The starting design is a 63-residue minibinder that lays two helices against a nuclear transport factor 2 family protein from Chromatiaceae.

Target sequence: MSNHPLALVERYLDALQDHDYDRARHCLADRDFHYESPIGSYDSADEFVRFVALSGGILQRIERRHCFVDGDHVCHWLVLVTQLSEHLATAAVQWAQVRAGRIARIELLFDAHRYRLLFPENASDA

Starting binder: GDEEKEKIFDLLEQMQEAAIKSGDADILLFVVYLIPKVAEMLREGVDKKEIKKMLEKILKKIQ

In silico complex, binder last:
Amino acid sequence: MSNHPLALVERYLDALQDHDYDRARHCLADRDFHYESPIGSYDSADEFVRFVALSGGILQRIERRHCFVDGDHVCHWLVLVTQLSEHLATAAVQWAQVRAGRIARIELLFDAHRYRLLFPENASDA
Amino acid sequence: GDEEKEKIFDLLEQMQEAAIKSGDADILLFVVYLIPKVAEMLREGVDKKEIKKMLEKILKKIQ
């Protein structure tokens, strides 16, 4: 097996880019999975992939600017390019943790300003 | 149980299709961000019937 954690995470990213959600799902842990981002979190890989598949059609390309690997940890500097052009391209950092040959944790960080404008969370505004 | 959840997914799929057909980037972006918001509402235990009602209203505005 080559550099398995990086290869696994790259396979996951390739699957998302190709809209192959079955292949993406097979990269993720069946149990004890967690995904976290500024706009959502999931404790089930099945549920995560189902929601990602709903919105994934606008994803055109995942550019990989750079990555770092430290044992079972893989961190990517990404640009998520949508079919709506560079106006919706989003720079992101993804931290993935591999366990037992599967991705067990994904933490995605990006600027969520537009999301917060659409869905204000502060119920105390009244 | 899961019947209401499946209807929510069906509505989200219809919304994505409608947003794409609209050709309006603002509508498409709104729907793309609505999807993780619905996931959050489900995880927080918001009543599935209320989520469905909300999505039905939004879908009518998009179509």
């Amino acid at each position: 097996m080559s550099n398995h954690p990086l290869a696994l995470v790259e396979r996951y990213l390739d699957a998302l880019q190709d809209h192959d959600y079955d292949r993406a799902r097979h990269c993720l842990a069946d149990r004890d999975f967690h995904y976290e981002s500024p706009i959502g979190s999931y404790d089930s890989a099945d549920e995560f992939v189902r929601f990602v598949a709903l919105s994934g059609g606008i994803l055109q390309r995942i550019e990989r600017r750079h990555c770092f690997v430290d044992g079972d940890h893989v961190c990517h500097w990404l640009v998520l390019v949508t079919q709506l052009s560079e106006h919706l391209a989003t720079a992101a950092v993804q931290w993935a943790q591999v366990r037992a040959g599967r991705i067990a944790r994904i933490e995605l960080l990006f600027d969520a300003h537009r999301y917060r404008l659409l869905f204000p969370e502060n119920a105390s505004d009244a | 149980g899961d019947e209401e959840k499946e209807k929510i997914f069906d509505l989200l799929e219809q919304m994505q299709e409608a947003a794409i057909k609209s050709g309006d980037a603002d509508i498409l972006l709104f729907v793309v961000y609505l999807i993780p918001k619905v996931a959050e509402m489900l995880r927080e235990g918001v009543d599935k019937k209320e989520i469905k009602k909300m999505l039905e209203k939004i879908l009518k505005k998009i179509q």

On the binder's first helix, F9, L12, E13 and Q16 gather around target L54, while binder K5 and E6 form salt bridges with target E47 and R50. The second helix presents a long, mostly hydrophobic face, reaching from target L84 past F119 to Y42 and F51. All structures and outcomes here come from computation, with nothing measured in the lab. Substitutions are always in the binder, and each mutant is made from, and compared with, the running best.

## Mutant 1

What does F9→V + A39→K + R43→H do? Computed binding goes down sharply, so the starting design stays.

No reliable pose emerges, leaving only the old contacts as clues. Binder F9 lay against target R50, F51 and L54, binder A39 nestled by target Y42 and F51, and binder R43 hydrogen-bonded to target S41. A charged lysine may sit poorly by those aromatic rings, but any of the three substitutions could be responsible.

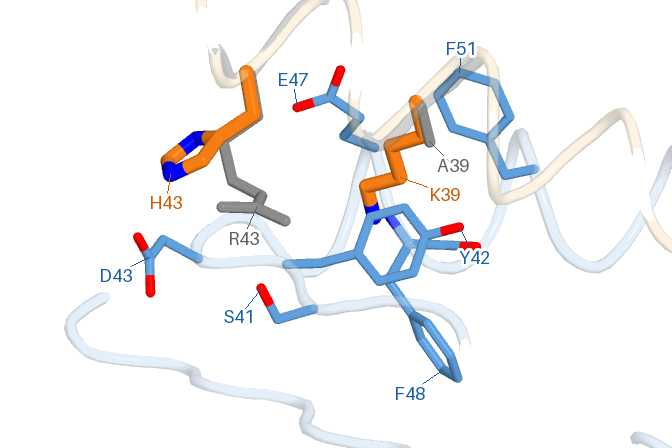
A39→K and R43→H overlaid on the earlier pose near target S41, Y42 and F51, with old side chains gray, new ones orange and target residues blue. The close-ups each come from a single predicted structure, whose polar contacts are dashed; some don't hold up in repeat predictions, and the text doesn't count them.

## Mutant 2

How does F9→D + Q16→L + L42→E fare? It is expected to help, and it becomes the running best.

Binder D9 gives up the phenylalanine's contact with target F51 but forms a salt bridge with target R50. So does binder E42, where leucine only grazed target F51. Binder L16 trades a hydrogen bond to the backbone of target L54 for packing against target S55 and I58. Elsewhere, binder E6 loses its salt bridge and binder D26 gains one with target R114. Both the charge pairing and the new hydrophobic contact plausibly contribute.

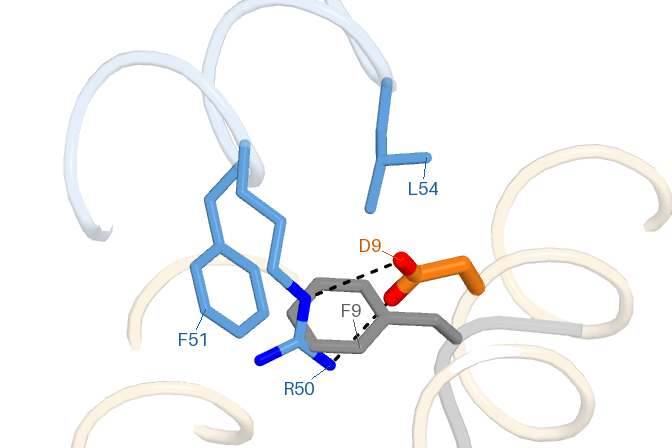
F9→D beside target R50, F51 and L54.

## Mutant 3

What happens with P36→N + A39→I? Computed binding goes up, and both substitutions are carried forward.

Binder P36 rested on target I39 and G40, whereas the asparagine hydrogen-bonds to target Y42 and touches target F51. At binder position 39, isoleucine keeps alanine's contacts with target Y42 and F51 and also reaches target E47 and R50. The pair probably fills this aromatic patch more fully, and removing a proline may also steady the second helix.

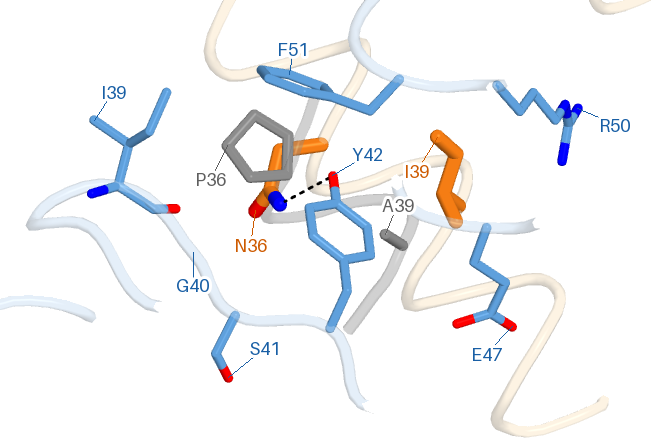
P36→N and A39→I among target I39, Y42, E47, R50 and F51.

## Mutant 4

Does D9→I + A19→G + L29→H help or hurt? It is expected to hurt badly and is dropped.

The mutant cannot be placed with confidence. Isoleucine cannot make binder D9's salt bridge with target R50, and histidine is more polar than binder L29, which leaned on target R114 and Y115. Binder A19 had no lasting contact, though glycine there could loosen the first helix.

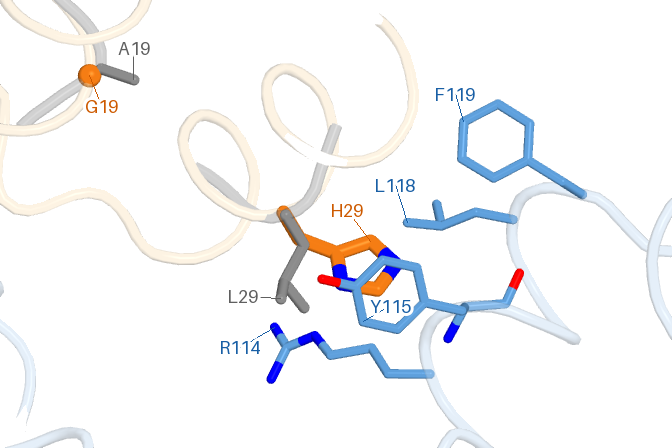
L29→H and A19→G overlaid on the earlier pose, with target R114, Y115, L118 and F119.

## Mutant 5

Where does D9→P + D26→M lead? Computed binding falls steeply, leaving the running best unchanged.

The two binder aspartates formed salt bridges with target R50 and R114. Now the binder sits differently, with P9 making no stable contact and M26 lying against target F110. Losing both charge pairs may unseat it, and proline may also distort the first helix.

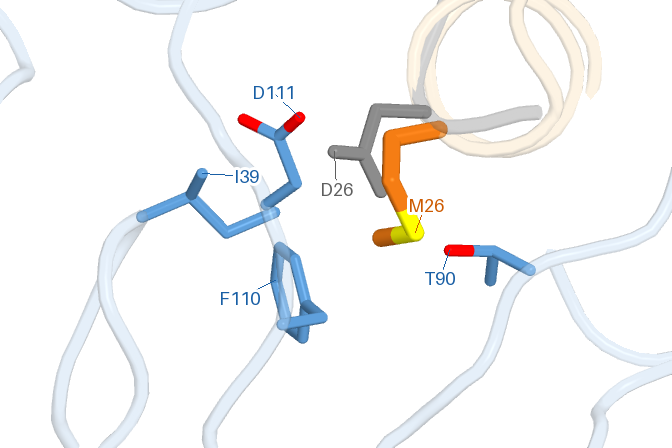
D26→M near target I39, T90, F110 and D111, with the old binder overlaid on the new pose.

## Mutant 6

What comes of E13→L + L28→V? Computed binding rises, making this the running best.

Binder L13, on the first helix, touches target L54 as the glutamate did, and a nonpolar side chain is probably a better partner for that leucine. On the second helix, binder V28 keeps contact with target L84 but no longer reaches target I58. No new partner appears, so the contacts alone do not explain the gain.

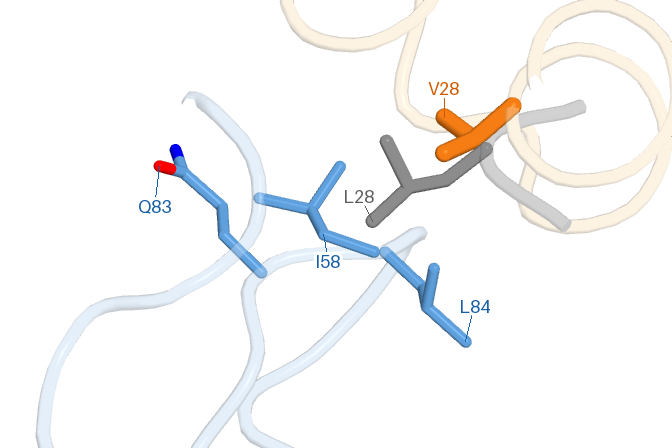
L28→V beside target I58, Q83 and L84.

## Mutant 7

What is the effect of I20→V + E44→Q? Computed binding stays about level, and neither substitution is kept.

Binder I20 sat against target I58 and Q83, which the shorter valine only brushes. Binder position 44 has no consistent contact with either side chain. This suggests that a little packing can be spared at the end of the first helix.

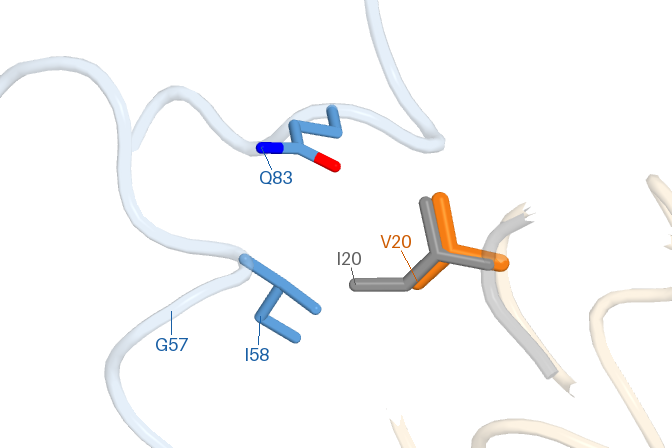
I20→V beside target G57, I58 and Q83.

## Mutant 8

How does the binder take I20→W + D26→P + V32→A? Computed binding drops a long way, so the running best stands.

There is no dependable pose to inspect. Tryptophan may crowd target I58 and Q83, where binder I20 fitted. Proline removes the charge that paired binder D26 with target R114, and alanine shortens binder V32, which touched target F51. Their separate effects are unknown.

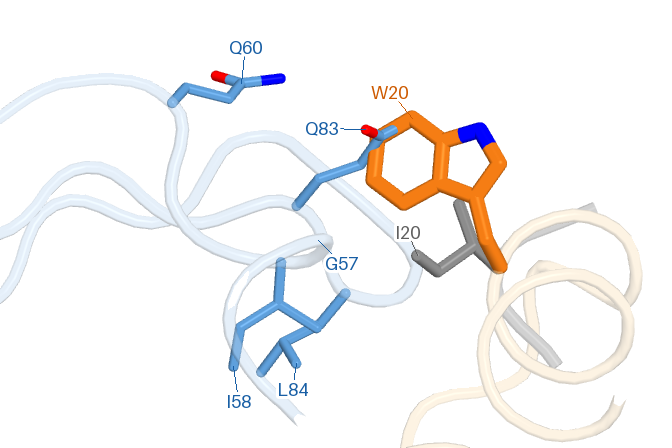
I20→W overlaid on the earlier pose near target I58, Q60, Q83 and L84.

## Mutant 9

What about V28→M + E42→G + R43→K? The set is expected to hurt considerably and is discarded.

Binder M28 keeps target L84 and adds target Q83, while binder K43 preserves the arginine's salt bridge with target E47. The conspicuous loss is the bridge from binder E42 to target R50. Glycine also tends to destabilize helices, making it the likeliest culprit, though it is not tested alone.

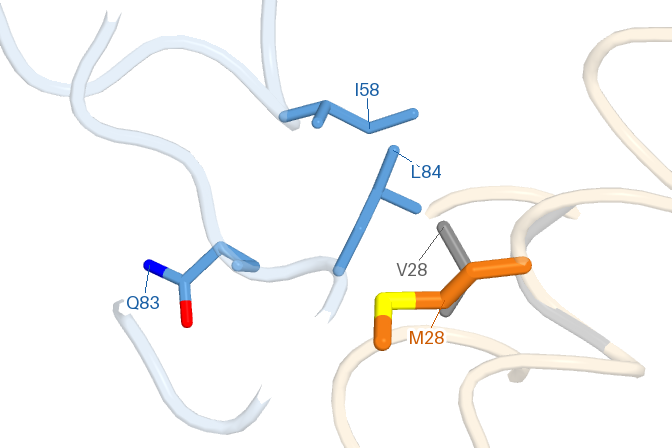
V28→M next to target I58, Q83 and L84.

## Mutant 10

Which way does E42→D + R43→Y move things? Computed binding goes far down, and the running best holds.

Binder E42 and R43 formed complementary salt bridges with target R50 and E47, and both are gone. The shorter aspartate lies near target E47, a like charge, and the tyrosine finds no regular partner. Where a charge lands appears to matter along with its sign.

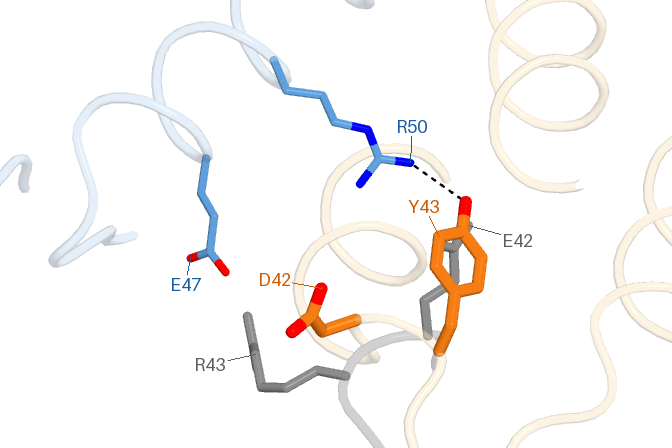
E42→D and R43→Y near target E47 and R50, with the old binder overlaid on the new pose.

## Mutant 11

What follows from A25→E + Y33→R? A large drop in computed binding rules the pair out.

The mutant's placement is uncertain. Binder A25 had touched target L84, while binder Y33 lay against target Y115, F119 and N122 and hydrogen-bonded to target E121. Both substitutions bring charge to largely nonpolar contacts, which may be costly because charged groups prefer water.

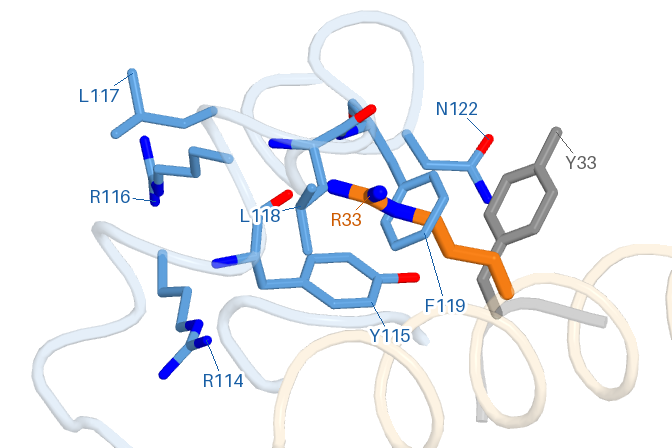
Y33→R overlaid on the earlier pose near target Y115, L118, F119 and N122.

## Mutant 12

Is D26→L + N36→D a gain or a loss? It is expected to hurt a great deal, so it is left behind.

No convincing pose is found. Leucine cannot replace binder D26's salt bridge with target R114. Aspartate is shaped like binder N36, but it cannot donate a side-chain hydrogen bond and would put a charge by target Y42 and F51. Either change could account for the result.

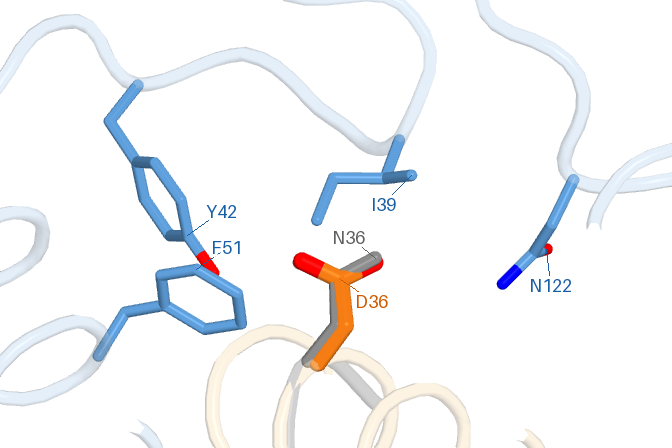
N36→D overlaid on the earlier pose near target I39, Y42, F51 and N122.

## Mutant 13

What if D9→F + L13→E + I39→A restores three starting residues? Computed binding goes down markedly, and the running best is retained.

Binder F9 regains target F51 but forfeits the salt bridge with target R50. Binder E13 still touches target L54, and binder A39 no longer reaches target E47 or R50. A new backbone hydrogen bond from binder G23 to target S85 evidently does not compensate. The three replaced residues seem valuable as a group.

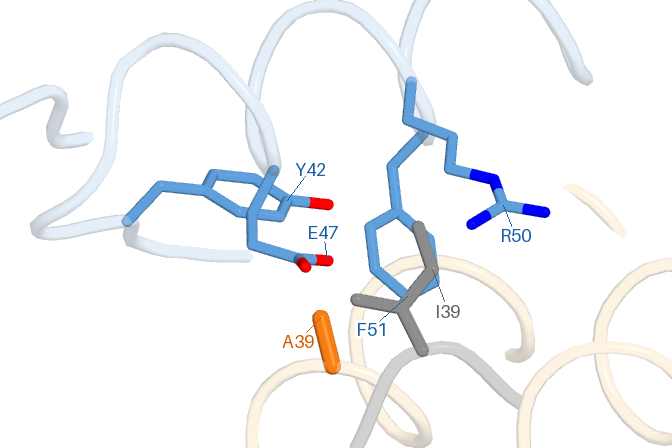
I39→A among target Y42, E47, R50 and F51.

## Mutant 14

How does Y33→L + I39→N compare? Computed binding is much lower, and neither substitution goes forward.

Binder L33 keeps target Y115 and F119 and adds target I39, but loses target N122 and the hydrogen bond to target E121. Binder N39 hydrogen-bonds to target Y42 and R50 while giving up target F51 and E47. New hydrogen bonds may not repay lost packing, since polar groups must first shed water to make them.

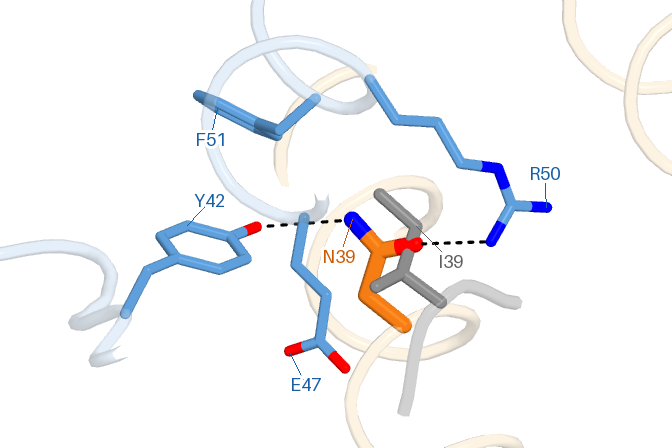
I39→N among target Y42, E47, R50 and F51.

## Mutant 15

What does L16→N + N36→P bring? The pair is expected to hurt substantially and is set aside.

Binder L16 fitted against target S55 and I58, a surface the asparagine merely skims. Binder P36 touches target I39 and F51 but loses the hydrogen bond to target Y42. Each helix probably gives up a useful contact, and packing also shifts around binder positions 25 to 29.

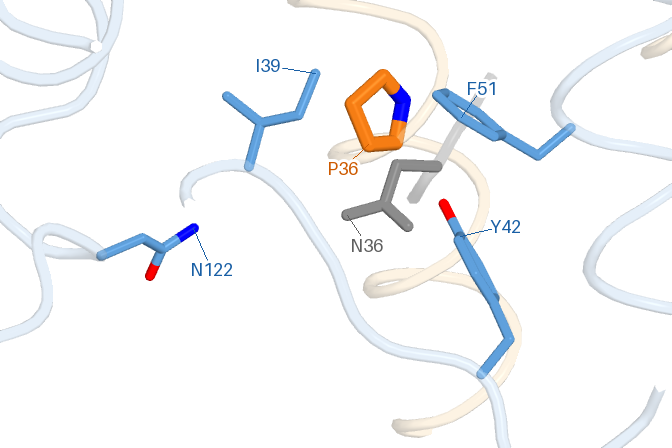
N36→P beside target I39, Y42, F51 and N122.

## Mutant 16

How does D9→E + L13→E + L29→K turn out? Computed binding falls heavily, so the running best remains.

Without a trustworthy pose, the explanation is tentative. Charged residues replace binder L13, which met target L54, and binder L29, which met target L84, R114 and L118. The lysine might be repelled by target R114. Binder E9 keeps its charge, though the extra length could alter its pairing with target R50.

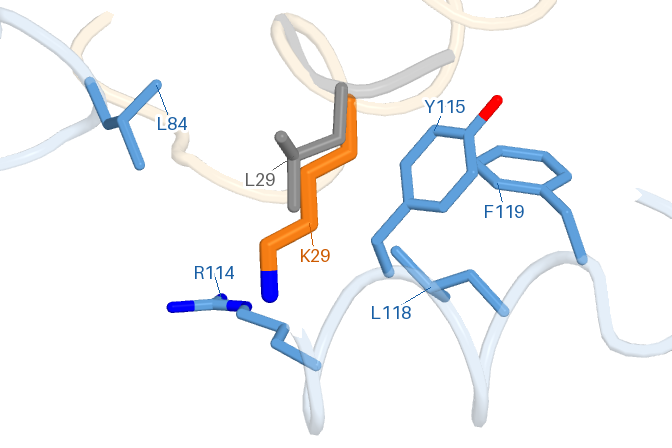
L29→K overlaid on the earlier pose near target L84, R114, Y115 and L118.

## What this target wants

The best design overall is mutant 6, whose computed binding is far above the start's. It carries F9→D + E13→L + Q16→L + L28→V + P36→N + A39→I + L42→E, and its interface is predicted with confidence.

Final binder: GDEEKEKIDDLLLQMLEAAIKSGDADIVLFVVYLINKVIEMEREGVDKKEIKKMLEKILKKIQ

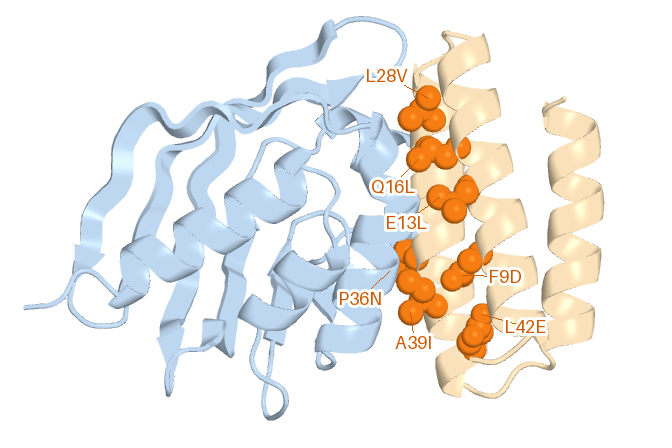
The final complex, with the target pale blue, the binder pale orange and side chains that differ from the start as orange spheres.

The predictions favor a hydrophobic center. Binder L12, L13, L16, V32, I35 and I39 cover the target helix bearing F51, L54 and I58, while binder A25, V28, L29 and F30 spread over target L84, L118 and F119. Two uncharged residues combine packing with hydrogen bonds: binder N36 bonds to target Y42, and the aromatic binder Y33 to target E121.

Around that center they favor matched charges, with binder D9 and E42 facing target R50, binder D26 facing target R114, and binder R43 facing target E47.

Because the substitutions come in groups, these preferences are inferred. With that caution, the predictions argue against breaking the salt bridges, putting charged or polar side chains on nonpolar contacts, shrinking binder I39, and adding proline or glycine to either helix.